The starting design is a 68-residue minibinder whose three helices rest against a helical stretch of a Pseudomonas histidine kinase.

Target sequence, possibly a single domain of the kinase: MHQPYVLIHQARPSHQILLHQALNAQGMFHVRISETSADLDACLNADHRPDLLILDHAMPTRAGLALLEQQHRTRALLFVGQATPERRNLAQEARNRGLWVLAELPWPLSMPSLQRALQALQVRPWRRIQTVTSAPHAH

Starting binder: MRRFRNLSRSARRRLRRIYRALVRYLKRMGYDEDNIPQVAENVMDDAAQDPDLARQIEAAIEEFEKNQ

Backbone model:
């Protein structure tokens, strides 16, 4: 029963709630919400690290770049929101650093677009799972 | 809640139920107890200004309550 661990870091609590429900609707229930940068840092340095980090695409550019400098600890990133129009695109900066960006999704959230992004994350667990825990594939 | 003072009595009752459920959700998710009233008010303020968001928040909170 390997559910991806998802960490949400969004500035608006209403967006945190909507993302949490959207993840639940996609069958992802291992969800944490990070309210502050300090809280985010603590979550990312804990023993059980997230498989997916959902970042606020509108976060301040300096804070976003600082986060990316230290982000080799999650498998994937998802950016939700509008990029800061006067600054660098944080999703592109993540890609330039070799980080796996599943998507950039605007508000209002498209459920089909979210589903497609999350499906990419699910495919990798099947290719890595050995037969000890039982899976459709004999790896 | 002052942003809803022009609403019907039944609409106010519904919003009070949603607010209480929202507070329960925030506590369950480990939000800082001292900040929960302000976080809940921020969510309700967002909902007051955007009817589509309001419906989505209400639906999300109801769904979380069902999954207790």
């Amino acid at each position: 029963m390997h559910q991806p661990y998802v960490l949400i870091h969004q500035a608006r609590p209403s967006h945190q709630i909507l993302l949490h429900q959207a993840l639940n609707a996609q069958g992802m229930f291992h969800v944490r919400i990070s309210e502050t940068s300090a809280d985010l840092d603590a979550c990312l340095n804990a023993d059980h690290r997230p498989d997916l980090l959902i970042l606020d695409h509108a976060m301040p550019t300096r804070a976003g770049l600082a986060l990316l400098e230290q982000q080799h600890r999650t498998r994937a990133l998802l950016f939700v929101g509008q990029a800061t129009p006067e600054r660098r695109n944080l999703a592109q900066e993540a890609r330039n650093r070799g980080l796996w960006v599943l998507a950039e999704l605007p508000w209002p959230l498209s459920m089909p677009s979210l589903q497609r992004a999350l499906q990419a994350l699910q495919v990798r667990p099947w290719r890595r799972i050995q037969t000890v825990t039982s899976a459709p594939h004999a790896h | 809640m002052r942003r809803f003072r022009n609403l019907s009595r039944s609409a106010r009752r519904r919003l009070r139920r949603i607010y209480r459920a929202l507070v329960r959700y925030l506590k369950r998710m480990g939000y800082d107890e001292d900040n929960i009233p302000q976080v809940a008010e921020n969510v309700m303020d967002d909902a007051a200004q955007d009817p589509d968001l309001a419906r989505q928040i209400e639906a999300a909170i109801e769904e979380f309550e069902k999954n207790q």

From binder helix 1, Tyr25 and Met29 meet target His20. Helix 2 covers target Pro13 and forms a salt bridge with Arg12, while helix 3 runs along target Ser14, Leu18 and Gln21. Every structure and binding effect described here is computed, not measured. Each mutant is made from the best design so far, called the parent sequence.

## Mutant 1

Problem: What do M29K in helix 1 and L53Y in helix 3 do?

Solution: They are predicted to impair binding severely. Binder Met29 lay against target His20 and Ile33, and Leu53 against target Ser14 and Leu18. The mutant has no reliable pose, perhaps because charge or extra bulk suits these partly greasy patches poorly.

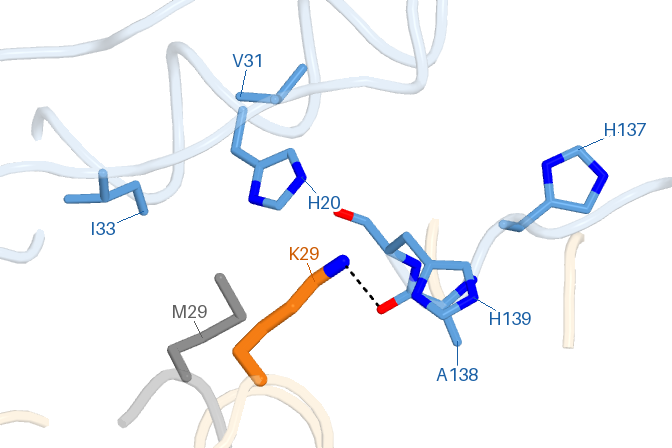
M29K near target His20 and Ile33, with the old side chain gray, the new one orange and target residues blue. Throughout, dashed lines are the polar contacts of just the one model drawn; the text goes by what most predictions agree on, which may be fewer bonds.

## Mutant 2

Problem: How do V43Y in helix 2 and A60M in helix 3 fare?

Solution: The mutant is predicted to bind far worse and cannot be placed with confidence. Small binder side chains met target Pro13 and Ile17 (from Val43) and Gln21 (from Ala60), so much larger ones may crowd the interface.

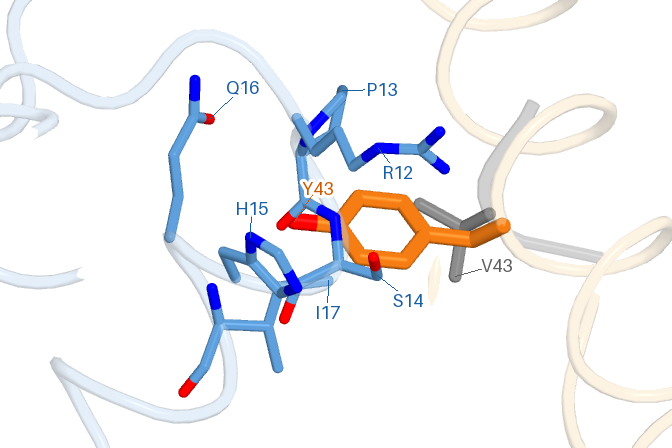
V43Y overlaid on the parent pose, near target Pro13 and Ile17.

## Mutant 3

Problem: What follows from L22Q and Y25F in helix 1, with F64K in helix 3?

Solution: The predicted effect is strongly negative, leaving the pose uncertain. Y25F removes the hydroxyl from a residue that hydrogen-bonded to target His20. The other edits put polar groups where binder Leu22 grazed target Ile17 and Phe64 covered target His20 and Gln21, plausibly costing hydrophobic packing.

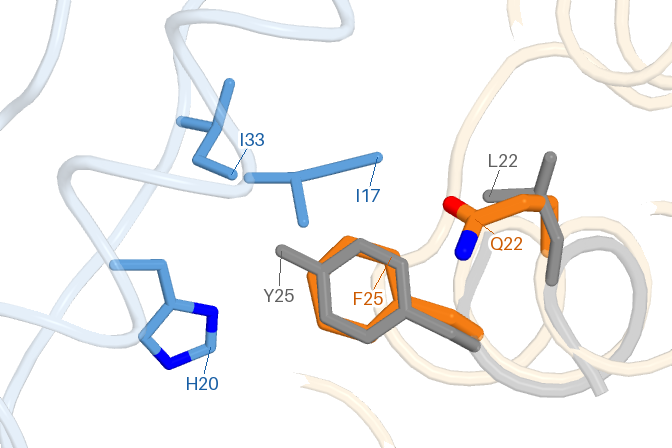
Y25F and L22Q overlaid on the parent pose, near target Ile17 and His20.

## Mutant 4

Problem: What happens when helix 3 takes L53Y and F64H?

Solution: This is a much poorer predicted binder, with no dependable pose. A bulky ring replaces leucine beside target Ser14 and Leu18, and a more polar ring replaces phenylalanine beside target His20 and Gln21. Either could be responsible.

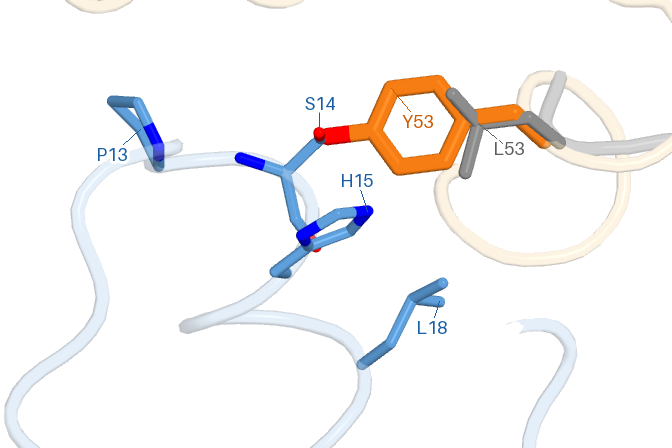
L53Y overlaid on the parent pose, near target Ser14 and Leu18.

## Mutant 5

Problem: How about Y31N in a loop, D46Q in helix 2 and I57W in helix 3?

Solution: They are predicted to destabilize the complex greatly, and no clear pose emerges. Neutral glutamine cannot keep binder Asp46's salt bridge to target Arg12. Asparagine may fall short of Tyr31's hydrogen-bond partner, target Gln16, while tryptophan may crowd target Ser14.

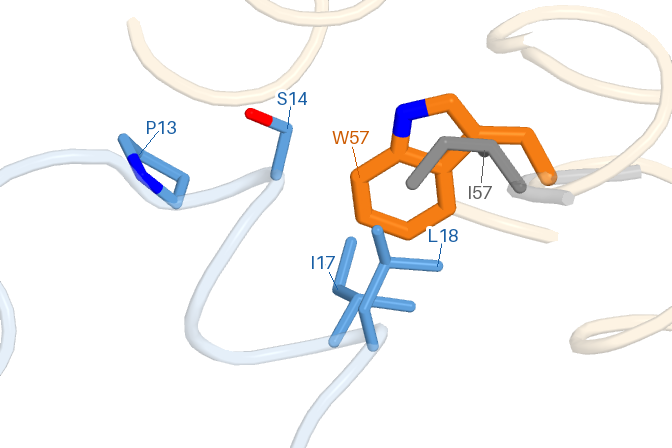
I57W overlaid on the parent pose, near target Ser14 and Leu18.

## Mutant 6

Problem: What comes of Q56F and F64Y, both in helix 3?

Solution: Predicted binding is far worse. Binder Gln56 rested on target Leu18, and Phe64 on target His20 and Gln21. The new rings look chemically reasonable there, and without a trustworthy pose the loss goes unexplained.

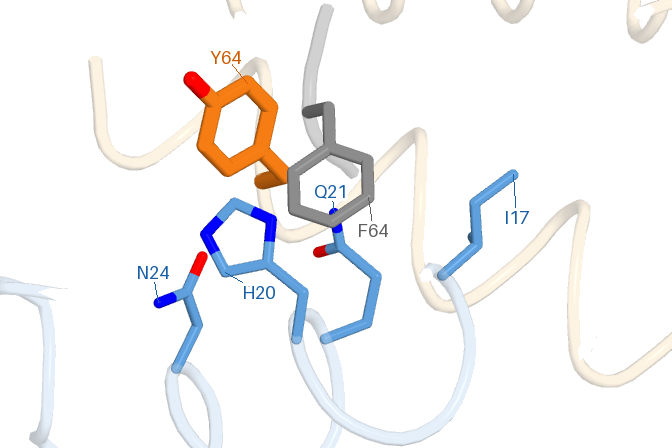
F64Y near target His20 and Gln21.

## Mutant 7

Problem: What is the effect of D46V in helix 2, plus E63V and F64L in helix 3?

Solution: The edits are predicted to impair binding heavily, and the placement becomes unreliable. The binder gives up the carboxylate paired with target Arg12 and alters two side chains lying against target Gln21, so both ends of the interface may suffer.

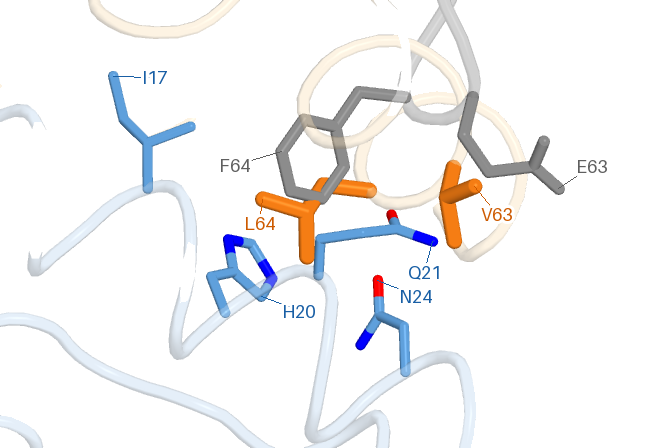
F64L and E63V overlaid on the parent pose, near target His20 and Gln21.

## Mutant 8

Problem: Where do M29F in helix 1, and N42K and V43I in helix 2, lead?

Solution: The mutant is predicted to bind better and becomes the parent sequence. Binder Ile43 keeps valine's contacts with target Pro13 and Ile17, and its extra carbon may fill that hydrophobic patch more fully. Phe29 stays on target His20 but leaves Ile33, while binder position 42 has no lasting contact before or after. Some packing on target Ser14 and Leu18 is lost, and no single edit can take the credit.

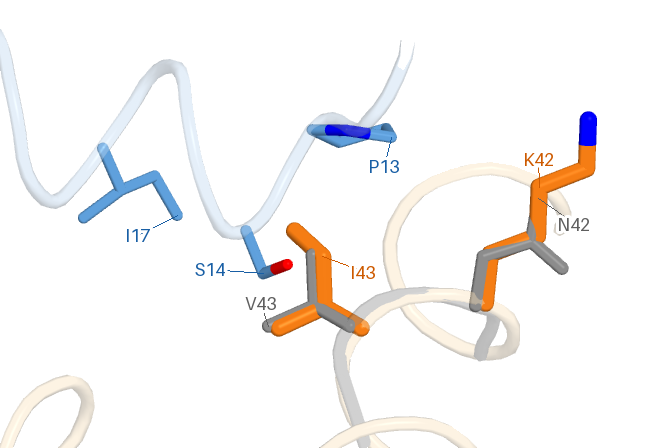
V43I and N42K, with target Pro13, Ser14 and Ile17.

## Mutant 9

Problem: What do the loop edit Y31N and the helix 3 edit L53E bring?

Solution: Their predicted effect is sharply negative. In a shifted pose, binder Glu53 gains a salt bridge to target Arg12 and a hydrogen bond to Ser14, while binder Asp46 loses its own bond to that serine. Asn31 lacks tyrosine's hydrogen bond to target Gln16 and only skims Ile33. The new polar contacts apparently cannot compensate.

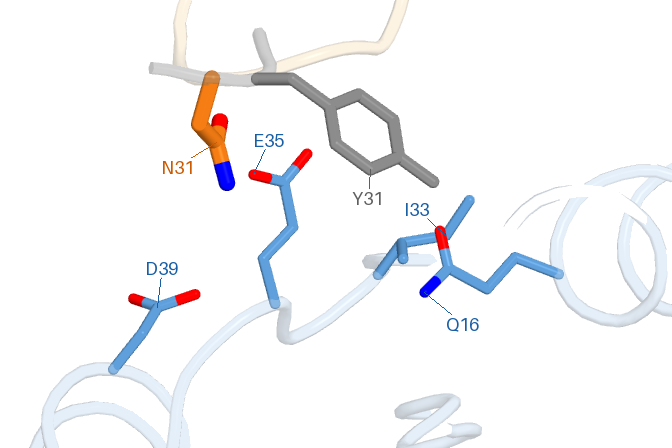
Y31N near target Gln16, Ile33 and Asp39.

## Mutant 10

Problem: How does the binder respond to F4L in a loop and Y25M in helix 1?

Solution: The pair is predicted to improve binding, and both edits join the parent sequence. Binder position 4 makes no steady contact either way. Met25 gives up tyrosine's packing and its hydrogen bond to target His20, and Asp46 loses its bond to target Ser14. However, binder Phe29 now also covers target Ile17 and Gln21, and Gln56 reaches target Pro108. A slimmer residue at 25 may let the neighboring ring settle onto the target helix.

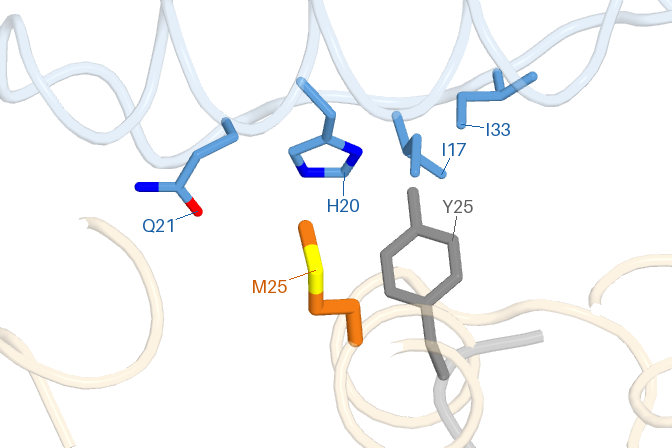
Y25M near target Ile17, His20 and Gln21.

## Mutant 11

Problem: What about S8P in a loop with N35R in helix 2?

Solution: Predicted binding is essentially unchanged, so the parent sequence stays. Neither original residue held onto the target. Binder Arg35 adds a salt bridge to target Glu35, which may be worth little in competition with water.

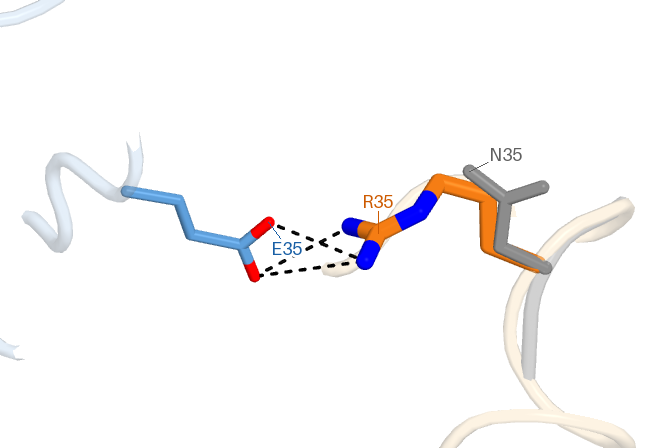
N35R with target Glu35.

## Mutant 12

Problem: How do Q38A in helix 2, and D52T and E63Q in helix 3, play out?

Solution: The predicted effect is about neutral, and none is kept. Binder position 38 remains out of contact, and Gln63 brushes target Gln21 and Ala25 as glutamate did. Thr52 meets target Pro108, and contacts with target Ser14 and Leu18 appear elsewhere, without evident benefit.

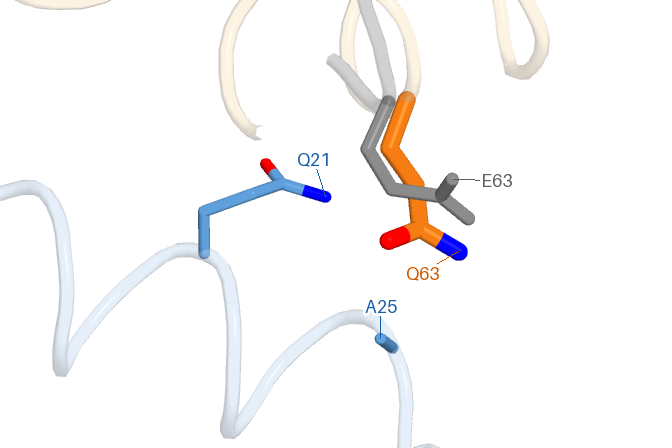
E63Q near target Gln21 and Ala25.

## Mutant 13

Problem: What if D52T and E63Q come with L26Y in helix 1 instead?

Solution: This is a poorer predicted binder. Binder Tyr26 presses on target Ile17, which leucine only grazed, Gln63 rests on target Ala25, and Thr52 makes no lasting contact. Binder Tyr31 switches its hydrogen bond from target Gln16 to His20, suggesting that the new ring disturbs the nearby loop.

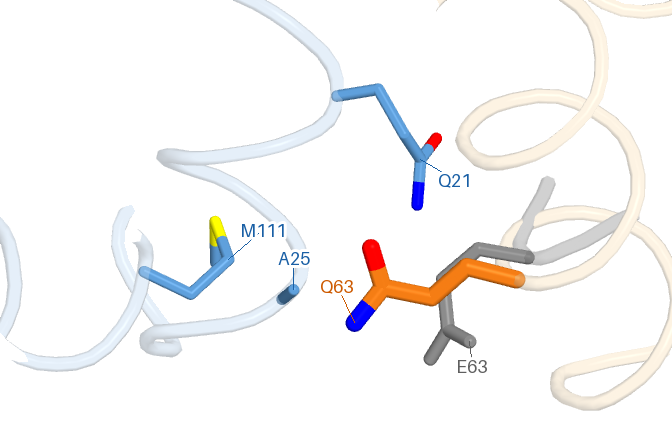
E63Q near target Gln21, Ala25 and Met111.

## Mutant 14

Problem: What results from L26F in helix 1, with Q56F and E63S in helix 3?

Solution: The mutant is predicted to bind much worse. Binder Phe26 gains packing on target Ile17, Phe56 retains target Leu18 and Pro108, and Ser63 loses only a light touch on target Ala25. These contacts do not explain the drop.

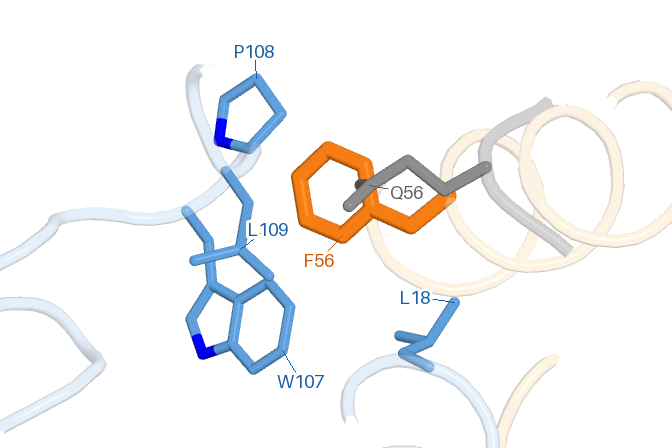
Q56F near target Leu18 and Pro108.

## Mutant 15

Problem: How do L26H in helix 1, Y31W in the loop and the helix 2 reversion I43V combine?

Solution: They are predicted to destabilize the complex severely. Binder Trp31 keeps the hydrogen bond to target Gln16 and lies on Pro13 and Ile17. But Val43 loses target Ser14 and Ile17, His26 has no steady partner, and packing on target Gln21 and Pro108 recedes, which may outweigh tryptophan's gains.

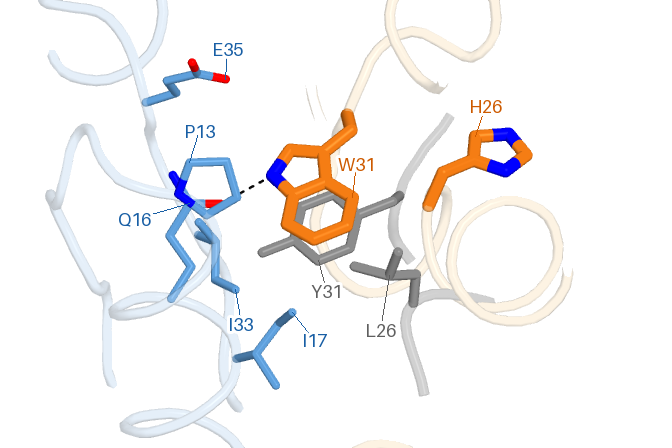
Y31W and L26H near target Pro13, Gln16 and Ile17.

## Mutant 16

Problem: What do F29I in helix 1, and I57E and F64Y in helix 3, change?

Solution: Predicted binding falls steeply, with no convincing pose. The binder loses the ring spanning target Ile17, His20 and Gln21, and gains a possibly unwelcome charge near target Leu18. Binder Phe64 was only lightly touching target Gln21.

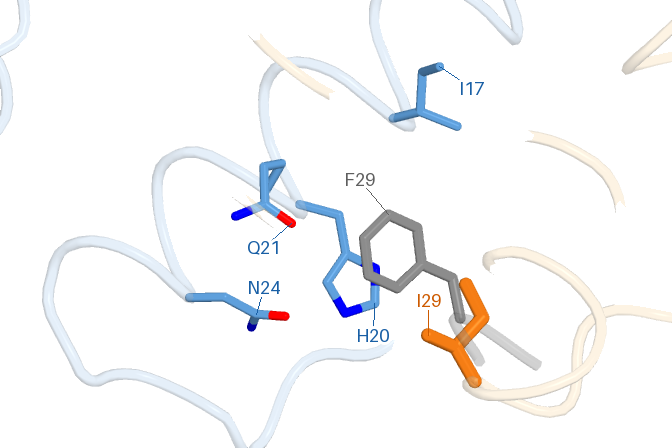
F29I overlaid on the parent pose, near target Ile17, His20 and Gln21.

## Mutant 17

Problem: How do D46N in helix 2 and I57T in helix 3 perform?

Solution: They are predicted to impair binding, and the binder docks differently. Its Asn46 hydrogen-bonds to target Asn24 in place of the salt bridge to Arg12. Position 57 moves its glancing contact from target Ser14 and Leu18 to Ile17. The lost charge may have helped fix the orientation.

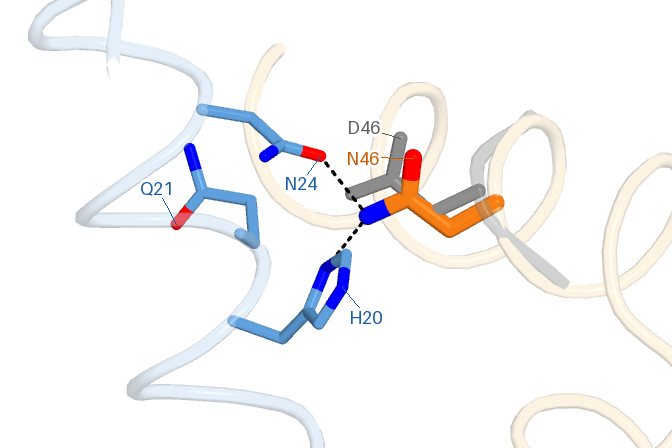
D46N near target Asn24, with the old binder laid onto the new pose.

## Mutant 18

Problem: What happens with I43L in helix 2, plus Q56R and N67F in helix 3?

Solution: The result is a far poorer predicted binder in a different pose. Binder position 43 leaves target Pro13, Ser14 and Ile17 for Gln21, and Phe67 finds no steady partner. Arg56 trades target Leu18 and Pro108 for Gln16, Ile33 and a salt bridge with Glu35, apparently a poor exchange.

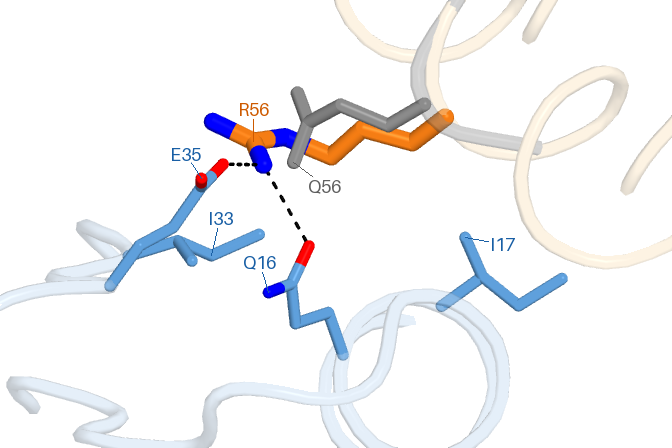
Q56R near target Gln16, Ile33 and Glu35, with the old binder laid onto the new pose.

## Mutant 19

Problem: What do L26A, D46M and F64Y, one in each helix, do together?

Solution: The predicted effect is strongly negative, and the pose is unresolved. Methionine cannot form the salt bridge to target Arg12. Binder Leu26 and Phe64 only skimmed target Ile17 and Gln21, respectively, but might also support the binder's own fold.

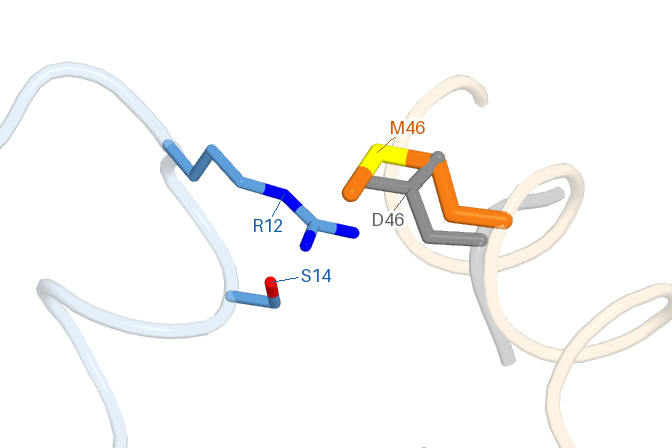
D46M overlaid on the parent pose, near target Arg12 and Ser14.

## What this target wants

The best design is mutant 10, carrying F4L, Y25M, M29F, N42K and V43I. It is predicted to bind far better than the start, with a confidently modelled interface.

Final binder: MRRLRNLSRSARRRLRRIYRALVRMLKRFGYDEDNIPQVAEKIMDDAAQDPDLARQIEAAIEEFEKNQ

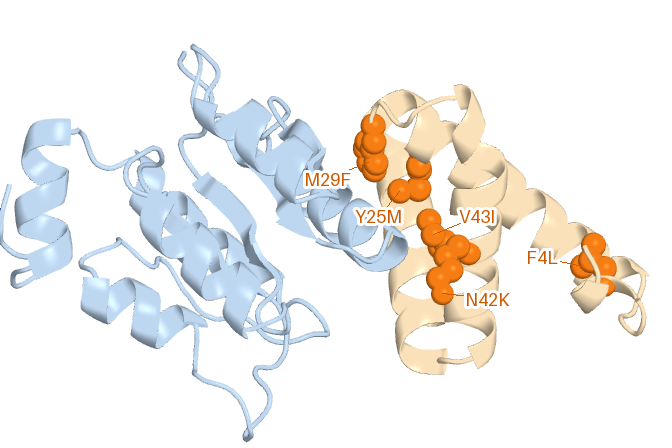
The final complex, with the target pale blue, the binder pale orange and side chains that differ from the start as orange spheres.

The predictions favor a closely fitted hydrophobic cover for the target helix. Binder Phe29 lays an aromatic ring across target Ile17, His20 and Gln21. The branched Val39 and Ile43 cover target Pro13, with Ile43 also reaching target Ser14 and Ile17. Along binder helix 3, the non-aromatic Leu53, Gln56 and small Ala60 meet target Ser14, Leu18 with Pro108, and Gln21, respectively.

They also favor keeping two polar anchors: an acidic side chain at binder position 46 for target Arg12, and tyrosine at 31 to hydrogen-bond with target Gln16. The original hydrogen bond to target His20 is dispensable, and an added salt bridge guarantees nothing.

Changes to avoid include neutralizing binder Asp46, placing rings at positions 26, 43, 53, 56 or 57, and replacing Phe64. Every mutant with such a change is predicted to bind worse, although the edits always come in combination, so their individual costs remain inferences.